The binder covers a largely helical surface of the RNA polymerase sigma-70 region 2 domain-containing protein from Chitinophaga tropicalis. Lysines and arginines are interspersed there with aromatic, aliphatic and neutral polar side chains, and the adjoining loops add glutamates and a histidine. The binder is a 71-residue minibinder with three helices. The structures and all effects on binding come from a predictive model, so they are plausible estimates and not measurements.

Target sequence: MICYFYTKQTGVLDIRHIYDEKDVLTRIAAGDEEAFSLLFNHYRNRIYTIAYKLTESAPLSEEILLDVFLKVWLKRERLSELEHFTAYLFTITRNHVFSTLKQLSLRRQAEDEVRLDEYLLQSSNTDYSLQEKYEHLNTRNITPTNS

Starting binder sequence: MSKEEKELERLERLAEEQKEYIEEIKKGGLTPEEAEKPYGDPEVLKNAEEQLELLEELIEEQRRRVRRARQ

Folding the sequences together gives this model.
């Protein structure tokens, strides 16, 4: 099955219509890493394209692609129960892409303006505590729970 | 076109595409039960609506940045 795409490169076997998604998902649920590679190769270009269209960044797009497929692998025991795997895959992809878009926009705001403008726009108007918000923002978001 | 104006155009285009996606979900391109229960994500439509809200917030912020850059 995985050789199907690789043999297209080597000229041994060229039957790219043998991808059977139900079979692949069932094998992945049982821990079959070769089946996981078939799934990855089947969808990787579509997922990357969605991510790149929205982020315009090759590094971020590859990161999103890998994170999406890590989630798929971690949820592998439930994959054979899905009748809408494509919808699931695109949904988690869109969720990750939009989270990335928010982070990109926040970083641009910080680069163009002090973090105070970003903080003021997201919270109530508190000009008198701008330095405390800077320190609070930097220390508040650094917690060991995310390690 | 400025960097800020390019980002605004992108966000506006993304918001329009997101609205179309939400409408497709609502019209039954996916049944609500099939989209919500089988995936272990019962909030597919809610997530899509939150993503639109995020885009609208980012658009508002980016419009302010465009106005400040013009001054």

At the outset, the binder's first helix lies against target Lys53, Leu54, Glu56 and Arg94, its second touches target His84, and its third runs along the target from Asn95 to Asp112. Each variant is made from, and compared with, the best design so far, called the parent.

The first variant is K3R/L55E. Binder Lys3 has no stable contact with the target, whereas Leu55, in the third helix, rests against target Phe98. The pair is expected to reduce affinity greatly, and the variant cannot be placed on the target with confidence. A carboxylate is probably a poor replacement for leucine beside an aromatic ring, although the two substitutions are not tested separately.

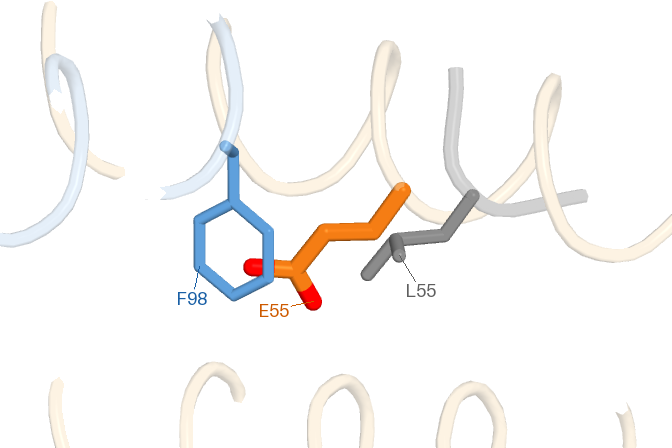
Binder substitution L55E beside target Phe98, with the old side chain in gray, the new one in orange and the target in blue. Dashes in these pictures mark polar contacts in a single prediction; the text counts only contacts that most of the models share.

E4D/R10Q alters the first helix, where binder Glu4 grazes target Arg108. Binder Arg10 hydrogen-bonds to the backbone of target Leu54 and lies against target Glu56, forming a salt bridge. Affinity is expected to stay about the same, and the parent is kept. In a shifted pose, Asp4 forms a salt bridge with target Arg108, while Gln10 touches and hydrogen-bonds to target Glu56. The new polar contacts may roughly offset those lost.

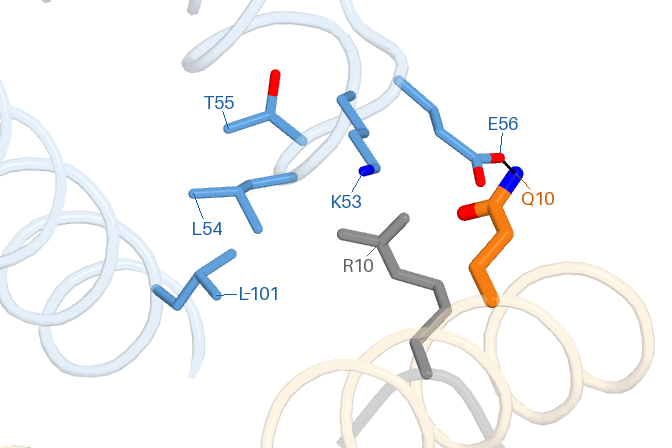
Binder substitution R10Q with target Lys53, Leu54, Thr55 and Glu56.

In V44T/L55F, the binder residues replaced are Val44, which only brushes target Thr91, and Leu55, the partner of target Phe98. This variant is expected to reduce affinity. No reliable pose emerges, so contacts cannot explain the loss, but a rigid phenyl ring may fit less well than leucine despite being hydrophobic too.

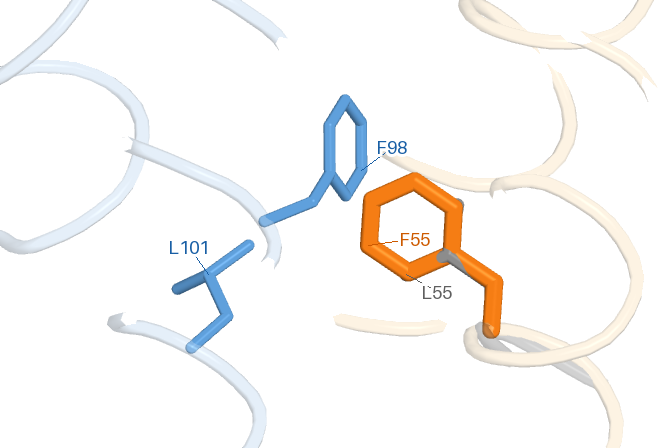
Binder substitution L55F, laid onto the parent's pose, with target Phe98 and Leu101.

E20R/Y21R places two arginines in the first helix. Binder Glu20 has no regular partner, and Tyr21 leans on target Arg94. The change is expected to enhance affinity, and the variant becomes the parent. Arg20 remains free of the target, while Arg21 stays against target Arg94 despite their like charges. The pose shifts, giving binder Asn47 a hydrogen bond to target Asn95 and bringing binder Arg65 near another positive charge, target Arg115. The added hydrogen bond may help, but the contacts do not clearly explain the gain or assign it to either substitution.

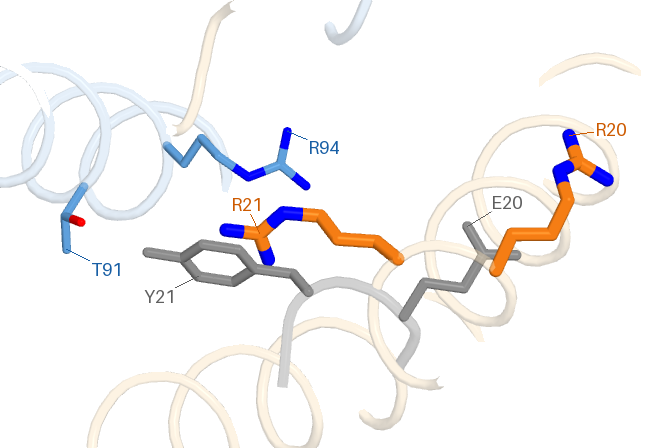
Binder substitutions E20R and Y21R with target Thr91 and Arg94.

R10W/Q18L exchanges two polar binder residues for hydrophobic ones. In the new parent, Arg10 touches target Glu56 and hydrogen-bonds to the backbone of target Leu54, and Gln18 hydrogen-bonds to target Arg94. A large reduction in affinity is expected. The variant's placement is uncertain, but leucine cannot supply glutamine's side-chain hydrogen bond and tryptophan lacks arginine's flexible reach, so either could contribute.

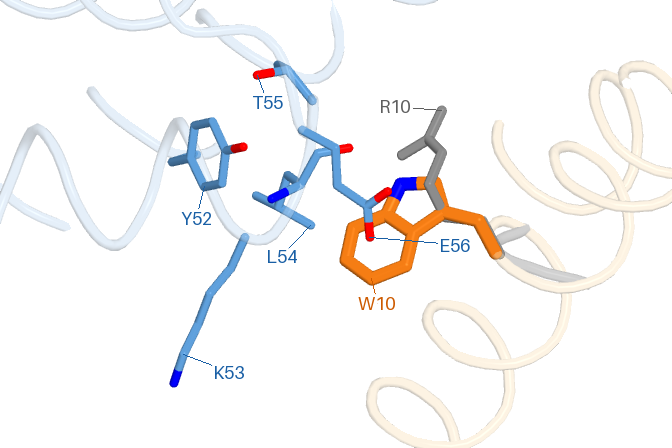
Binder substitution R10W, laid onto the parent's pose, with target residues Tyr52 to Glu56.

At the binder's C terminus, R70H/Q71S replaces Arg70 and Gln71, neither of which engages the target consistently. The expected affinity is essentially unchanged, and the substitutions are not carried forward. His70 and Ser71 find no lasting partners either, which suggests that this end contributes little to the interface.

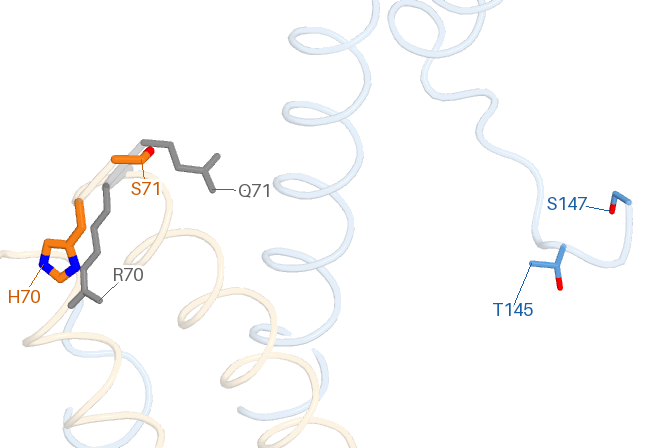
Binder substitutions R70H and Q71S with target Thr145 and Ser147.

E43G/Q51N changes binder Glu43, a loop residue without steady target contact, and Gln51, which hydrogen-bonds to target Asn95 and lies against Phe98. Together the substitutions are expected to reduce affinity. Asn51 keeps both interactions, Gly43 makes none, and binder Arg65 moves away from target Arg115, so the contacts offer no obvious cause. The shorter amide may meet its partners with poorer geometry, or glycine may loosen the loop.

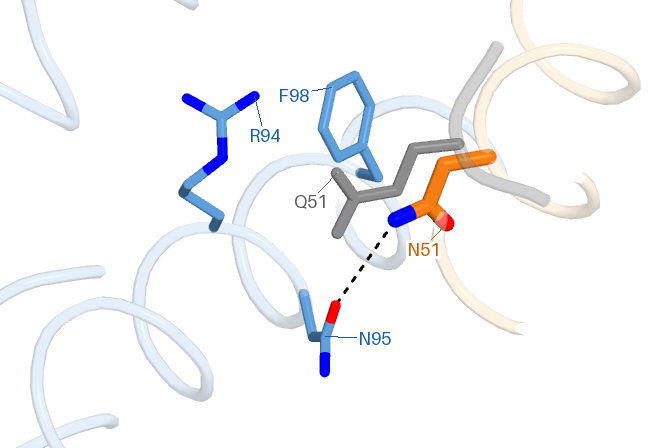
Binder substitution Q51N with target Arg94, Asn95 and Phe98.

R10L/E36F replaces binder Arg10, with its contacts to target Glu56 and the Leu54 backbone, and Glu36, a second-helix residue with no persistent partner. The variant is expected to reduce affinity sharply, and it has no dependable pose. Leucine cannot donate the side-chain hydrogen bond that both arginine and glutamine offer at position 10. That is a plausible cause, though the new phenylalanine may also do harm.

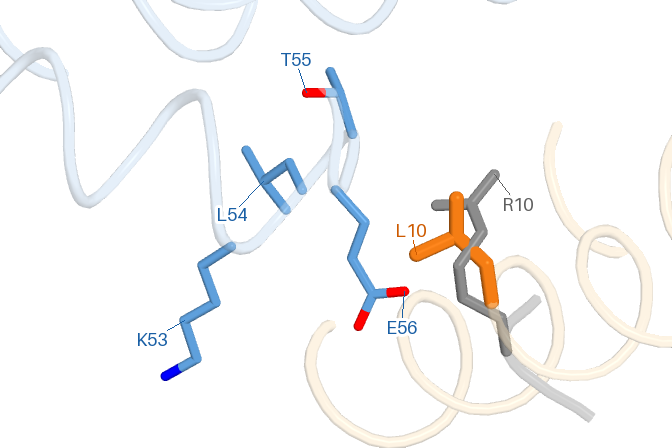
Binder substitution R10L with target residues Lys53 to Glu56.

E36K/L58A reverses the charge of the same unengaged glutamate and shortens binder Leu58, which lightly touches target Leu101 and Ser105. Affinity is expected to fall steeply. With no trustworthy pose, the reason is unclear. Leu58 may support the interface or the binder's fold more than its light contact suggests, but both variants that remove Glu36 fare badly, so that residue could also matter.

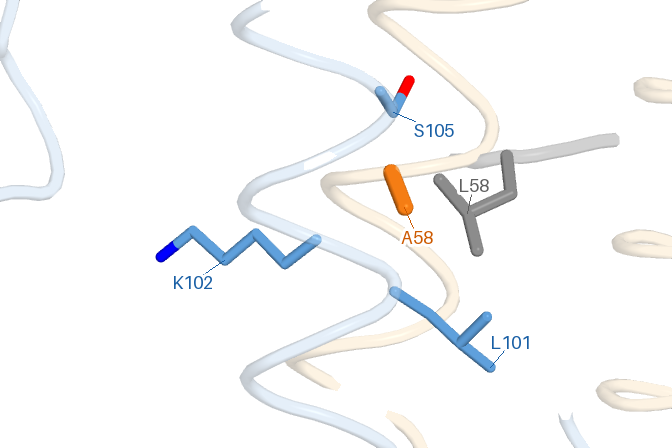
Binder substitution L58A with target Leu101, Lys102 and Ser105.

K27R/P38Y replaces binder Lys27, which has no settled contact, and Pro38, which skims target His84 from the second helix. This pair is expected to enhance affinity greatly, and it joins E20R/Y21R in the parent. Arg27 stays unengaged, but Tyr38 settles against target His84 and Ala87. As the pose shifts, binder Lys37 comes to rest on target Glu83, their backbones sharing a hydrogen bond, and binder Arg21 gains a hydrogen bond to target Thr91. In exchange, binder Arg10 loses its bond to the backbone of target Leu54, binder Asn47 its bond to target Asn95, and binder Leu54 its contact with target Phe98. The tyrosine ring probably extends the interface, and removing proline may let the neighbouring backbone adjust, although no variant isolates P38Y.

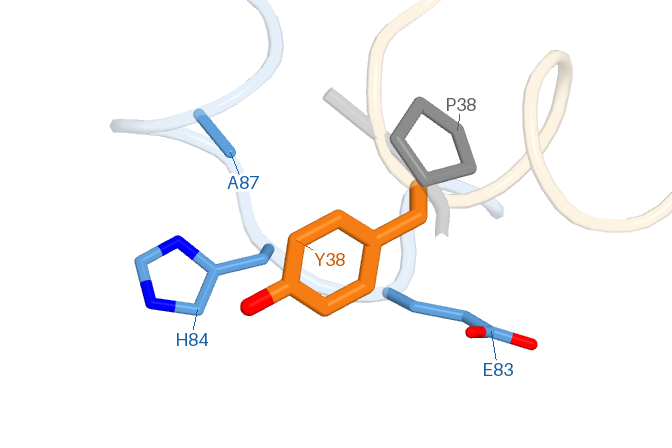
Binder substitution P38Y with target Glu83, His84 and Ala87, the earlier binder laid onto the variant's pose.

Q18W/Y39L alters binder Gln18, hydrogen-bonded to target Arg94, and Tyr39, which now sits on target Ala87 and Thr91. The substitutions are expected to reduce affinity severely, and the binding arrangement becomes uncertain. Tryptophan, like leucine before it, lacks the amide oxygen that can accept a hydrogen bond from arginine. Leucine at binder position 39 may also cover less of the target helix than tyrosine does.

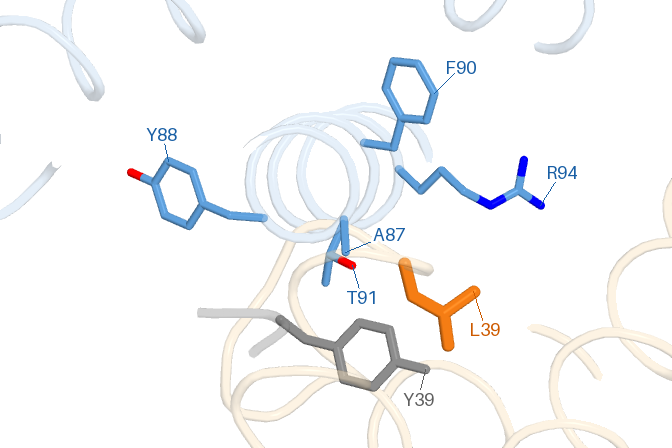
Binder substitution Y39L, laid onto the parent's pose, with target Ala87, Tyr88, Phe90, Thr91 and Arg94.

D41E/L55H involves binder Asp41, a loop residue that hydrogen-bonds to target Asn95, and Leu55, still against target Phe98. Much lower affinity is expected. Glu41 retains the hydrogen bond and His55 still meets the ring, so the contacts alone do not account for the loss. Polar histidine may suit this hydrophobic spot poorly, or the longer acid may strain the loop.

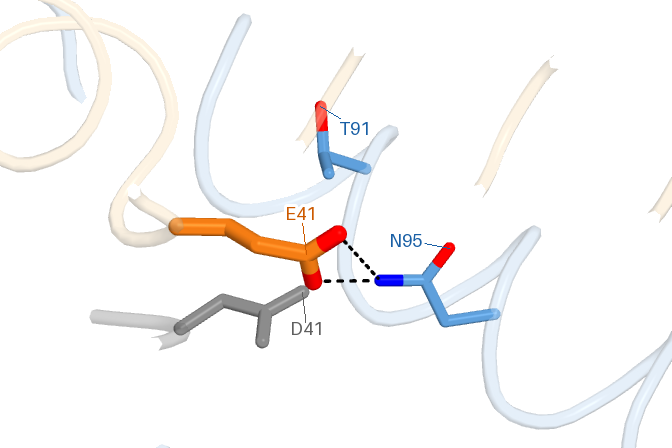
Binder substitution D41E with target Thr91 and Asn95.

Two charge reversals make up E12K/E57K. Binder Glu12 has no sustained target contact, and Glu57 only just reaches target Lys102. No appreciable change in affinity is expected, so the parent stands. Lys12 remains unengaged and Lys57 brushes target Ser105 and Gln109, suggesting that both positions are too peripheral for their charge to matter much.

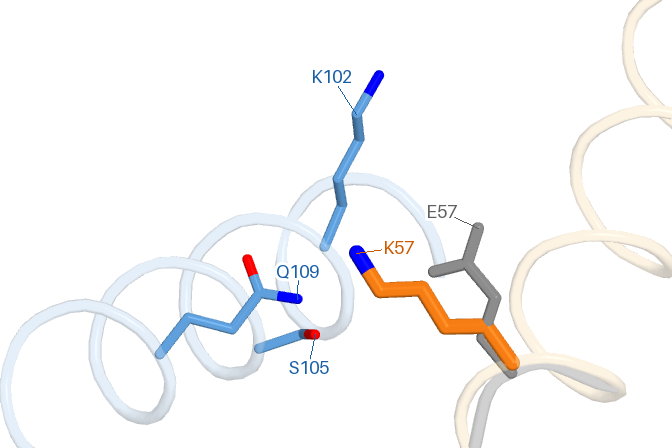
Binder substitution E57K with target Lys102, Ser105 and Gln109.

Q51E/L55R puts charges in place of binder Gln51 and Leu55, which both touch target Phe98, the glutamine also hydrogen-bonding to target Asn95. The variant is expected to reduce affinity by a wide margin. Glu51 stays on the ring but trades its hydrogen bond for a salt bridge with target Arg94, while Arg55 leaves the ring and approaches that same arginine. Binder Glu50 and Leu54 move against target Phe98, and binder Arg21 loses its bond to target Thr91. The new salt bridge apparently cannot make up for the lost leucine packing and hydrogen bonds.

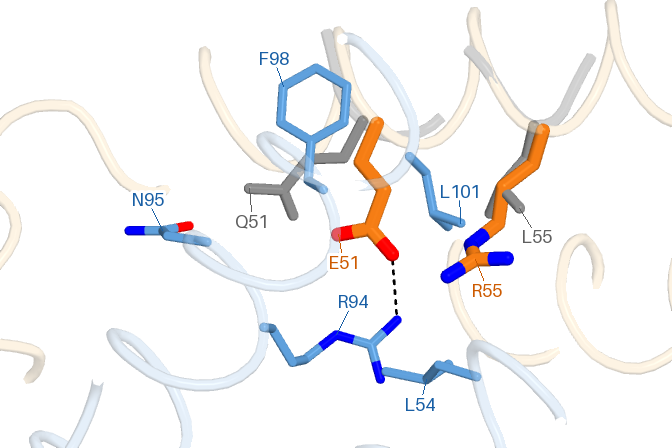
Binder substitutions Q51E and L55R with target Leu54, Arg94, Asn95, Phe98 and Leu101.

E17W/Q51L replaces binder Glu17, which forms a salt bridge with target Lys53, and Gln51, the partner of target Asn95 and Phe98. The expected reduction in affinity is large, and no convincing pose is found. Neither new side chain can reproduce the polar interaction of the old one. Given that variants carrying asparagine or glutamate also lose ground, position 51 may need both the length and the neutral amide of glutamine.

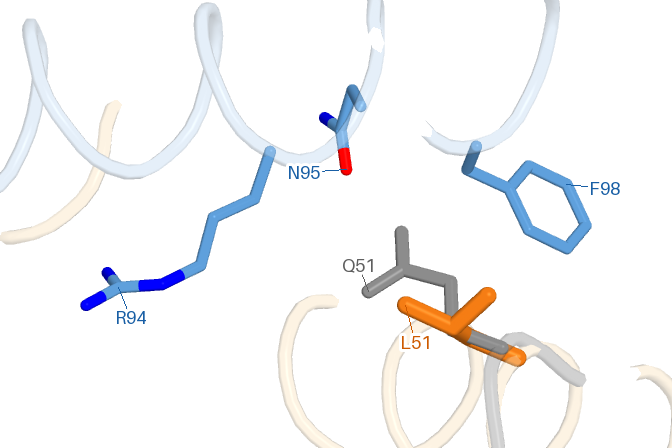
Binder substitution Q51L with target Arg94, Asn95 and Phe98.

K37M/L55Y changes binder Lys37, which meets target Glu83 through packing and a backbone hydrogen bond, along with Leu55 at target Phe98. It is expected to reduce affinity strongly. The binder adopts a different pose, in which Met37 lies against target Lys75 and Arg78 and makes a backbone hydrogen bond to target Tyr88, while Tyr55 touches target Glu113 and Val114. Tyrosine may fit the original site poorly, consistent with a preference for leucine's shape and nonpolar character, though methionine could share responsibility.

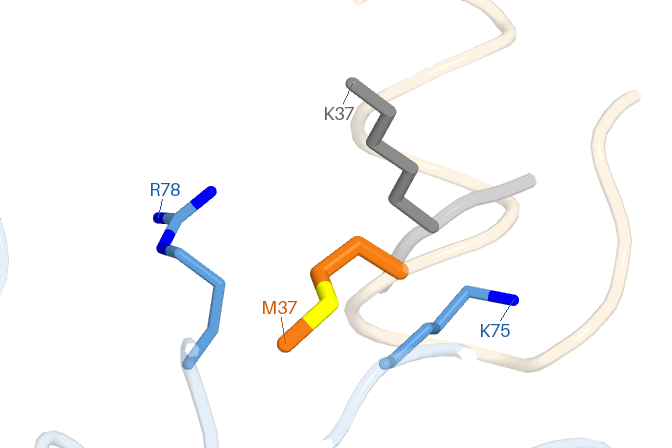
Binder substitution K37M with target Lys75 and Arg78, the parent laid onto the variant's pose.

R10F/L54R spans the first and third helices. Binder Arg10 now hydrogen-bonds to the backbone of target Lys53 and lies against target Glu56 in a salt bridge, while binder Leu54 rests on target Leu101 and Lys102. Affinity is expected to drop substantially. Phe10 merely touches target Lys53, and Arg54 lies on target Phe98. Binder Glu17 switches its salt bridge from target Lys53 to Arg94, which binder Gln51 also comes to touch. Binder Leu14 loses contact with target Lys53, and binder Lys37 loses its backbone bond to target Glu83. Removing a polar anchor and a hydrophobic contact together seems to disturb the interface well beyond the substituted positions.

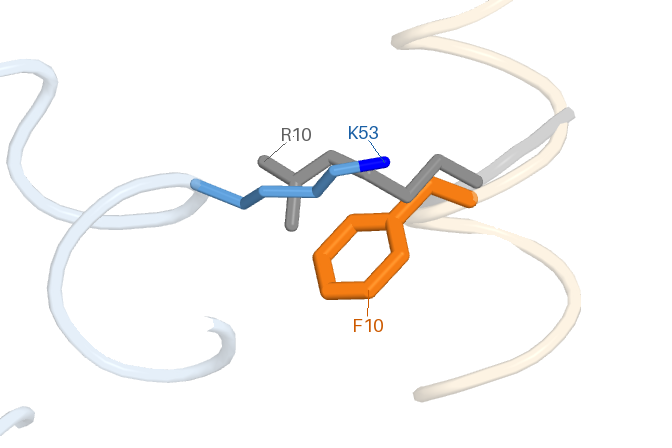
Binder substitution R10F with target Lys53, the parent laid onto the variant's pose.

The best design overall carries E20R/Y21R/K27R/P38Y. These substitutions are expected to enhance affinity greatly over the starting design, and the interface is predicted with confidence.

Final binder sequence: MSKEEKELERLERLAEEQKRRIEEIKRGGLTPEEAEKYYGDPEVLKNAEEQLELLEELIEEQRRRVRRARQ

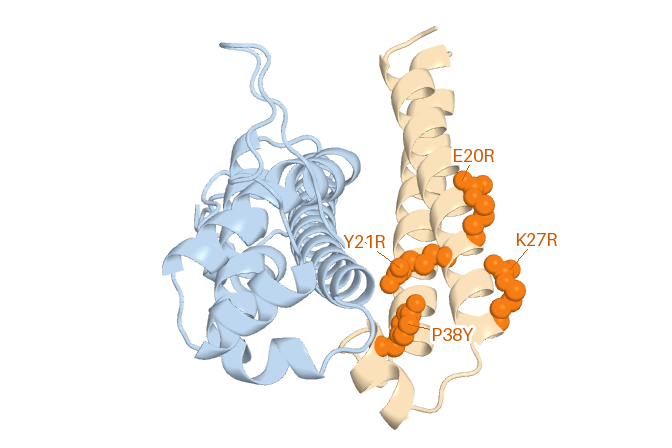
The whole final complex, with the target in pale blue, the binder in pale orange and the side chains that differ from the start as orange spheres.

Against this target, the predictions favor a binder that surrounds its hydrophobic contacts with well-placed polar ones. In the first helix, they favor a flexible hydrogen-bond donor at position 10 for target Glu56 and the nearby backbone, either arginine or, at least alongside E4D, glutamine. Binder Leu14 covers target Lys53 and Leu54, an acid at position 17 pairs with target Lys53, and an amide at 18 meets target Arg94. Arginine at 21 reaches target Thr91 and is tolerated beside target Arg94, so neighbouring like charges need not disqualify a design.

In the second helix, the favored arrangement has tyrosines at positions 38 and 39 covering target His84, Ala87 and Thr91, with the backbone of position 37 bonded to target Glu83. Binder Asp41 and Gln51 share target Asn95, binder Gln51 and Leu55 lie against target Phe98, and binder Leu54 covers target Leu101 and Lys102.

The predictions disfavor hydrophobic replacements at binder positions 10, 17, 18 and 51, and charged or aromatic replacements for Leu55. They also counsel caution at positions 36, 39, 54 and 58, whereas 12, 57, 70 and 71 tolerate the changes tried. Because every variant pairs two substitutions, these preferences are inferences, firmest at positions 10, 51 and 55, where several variants agree.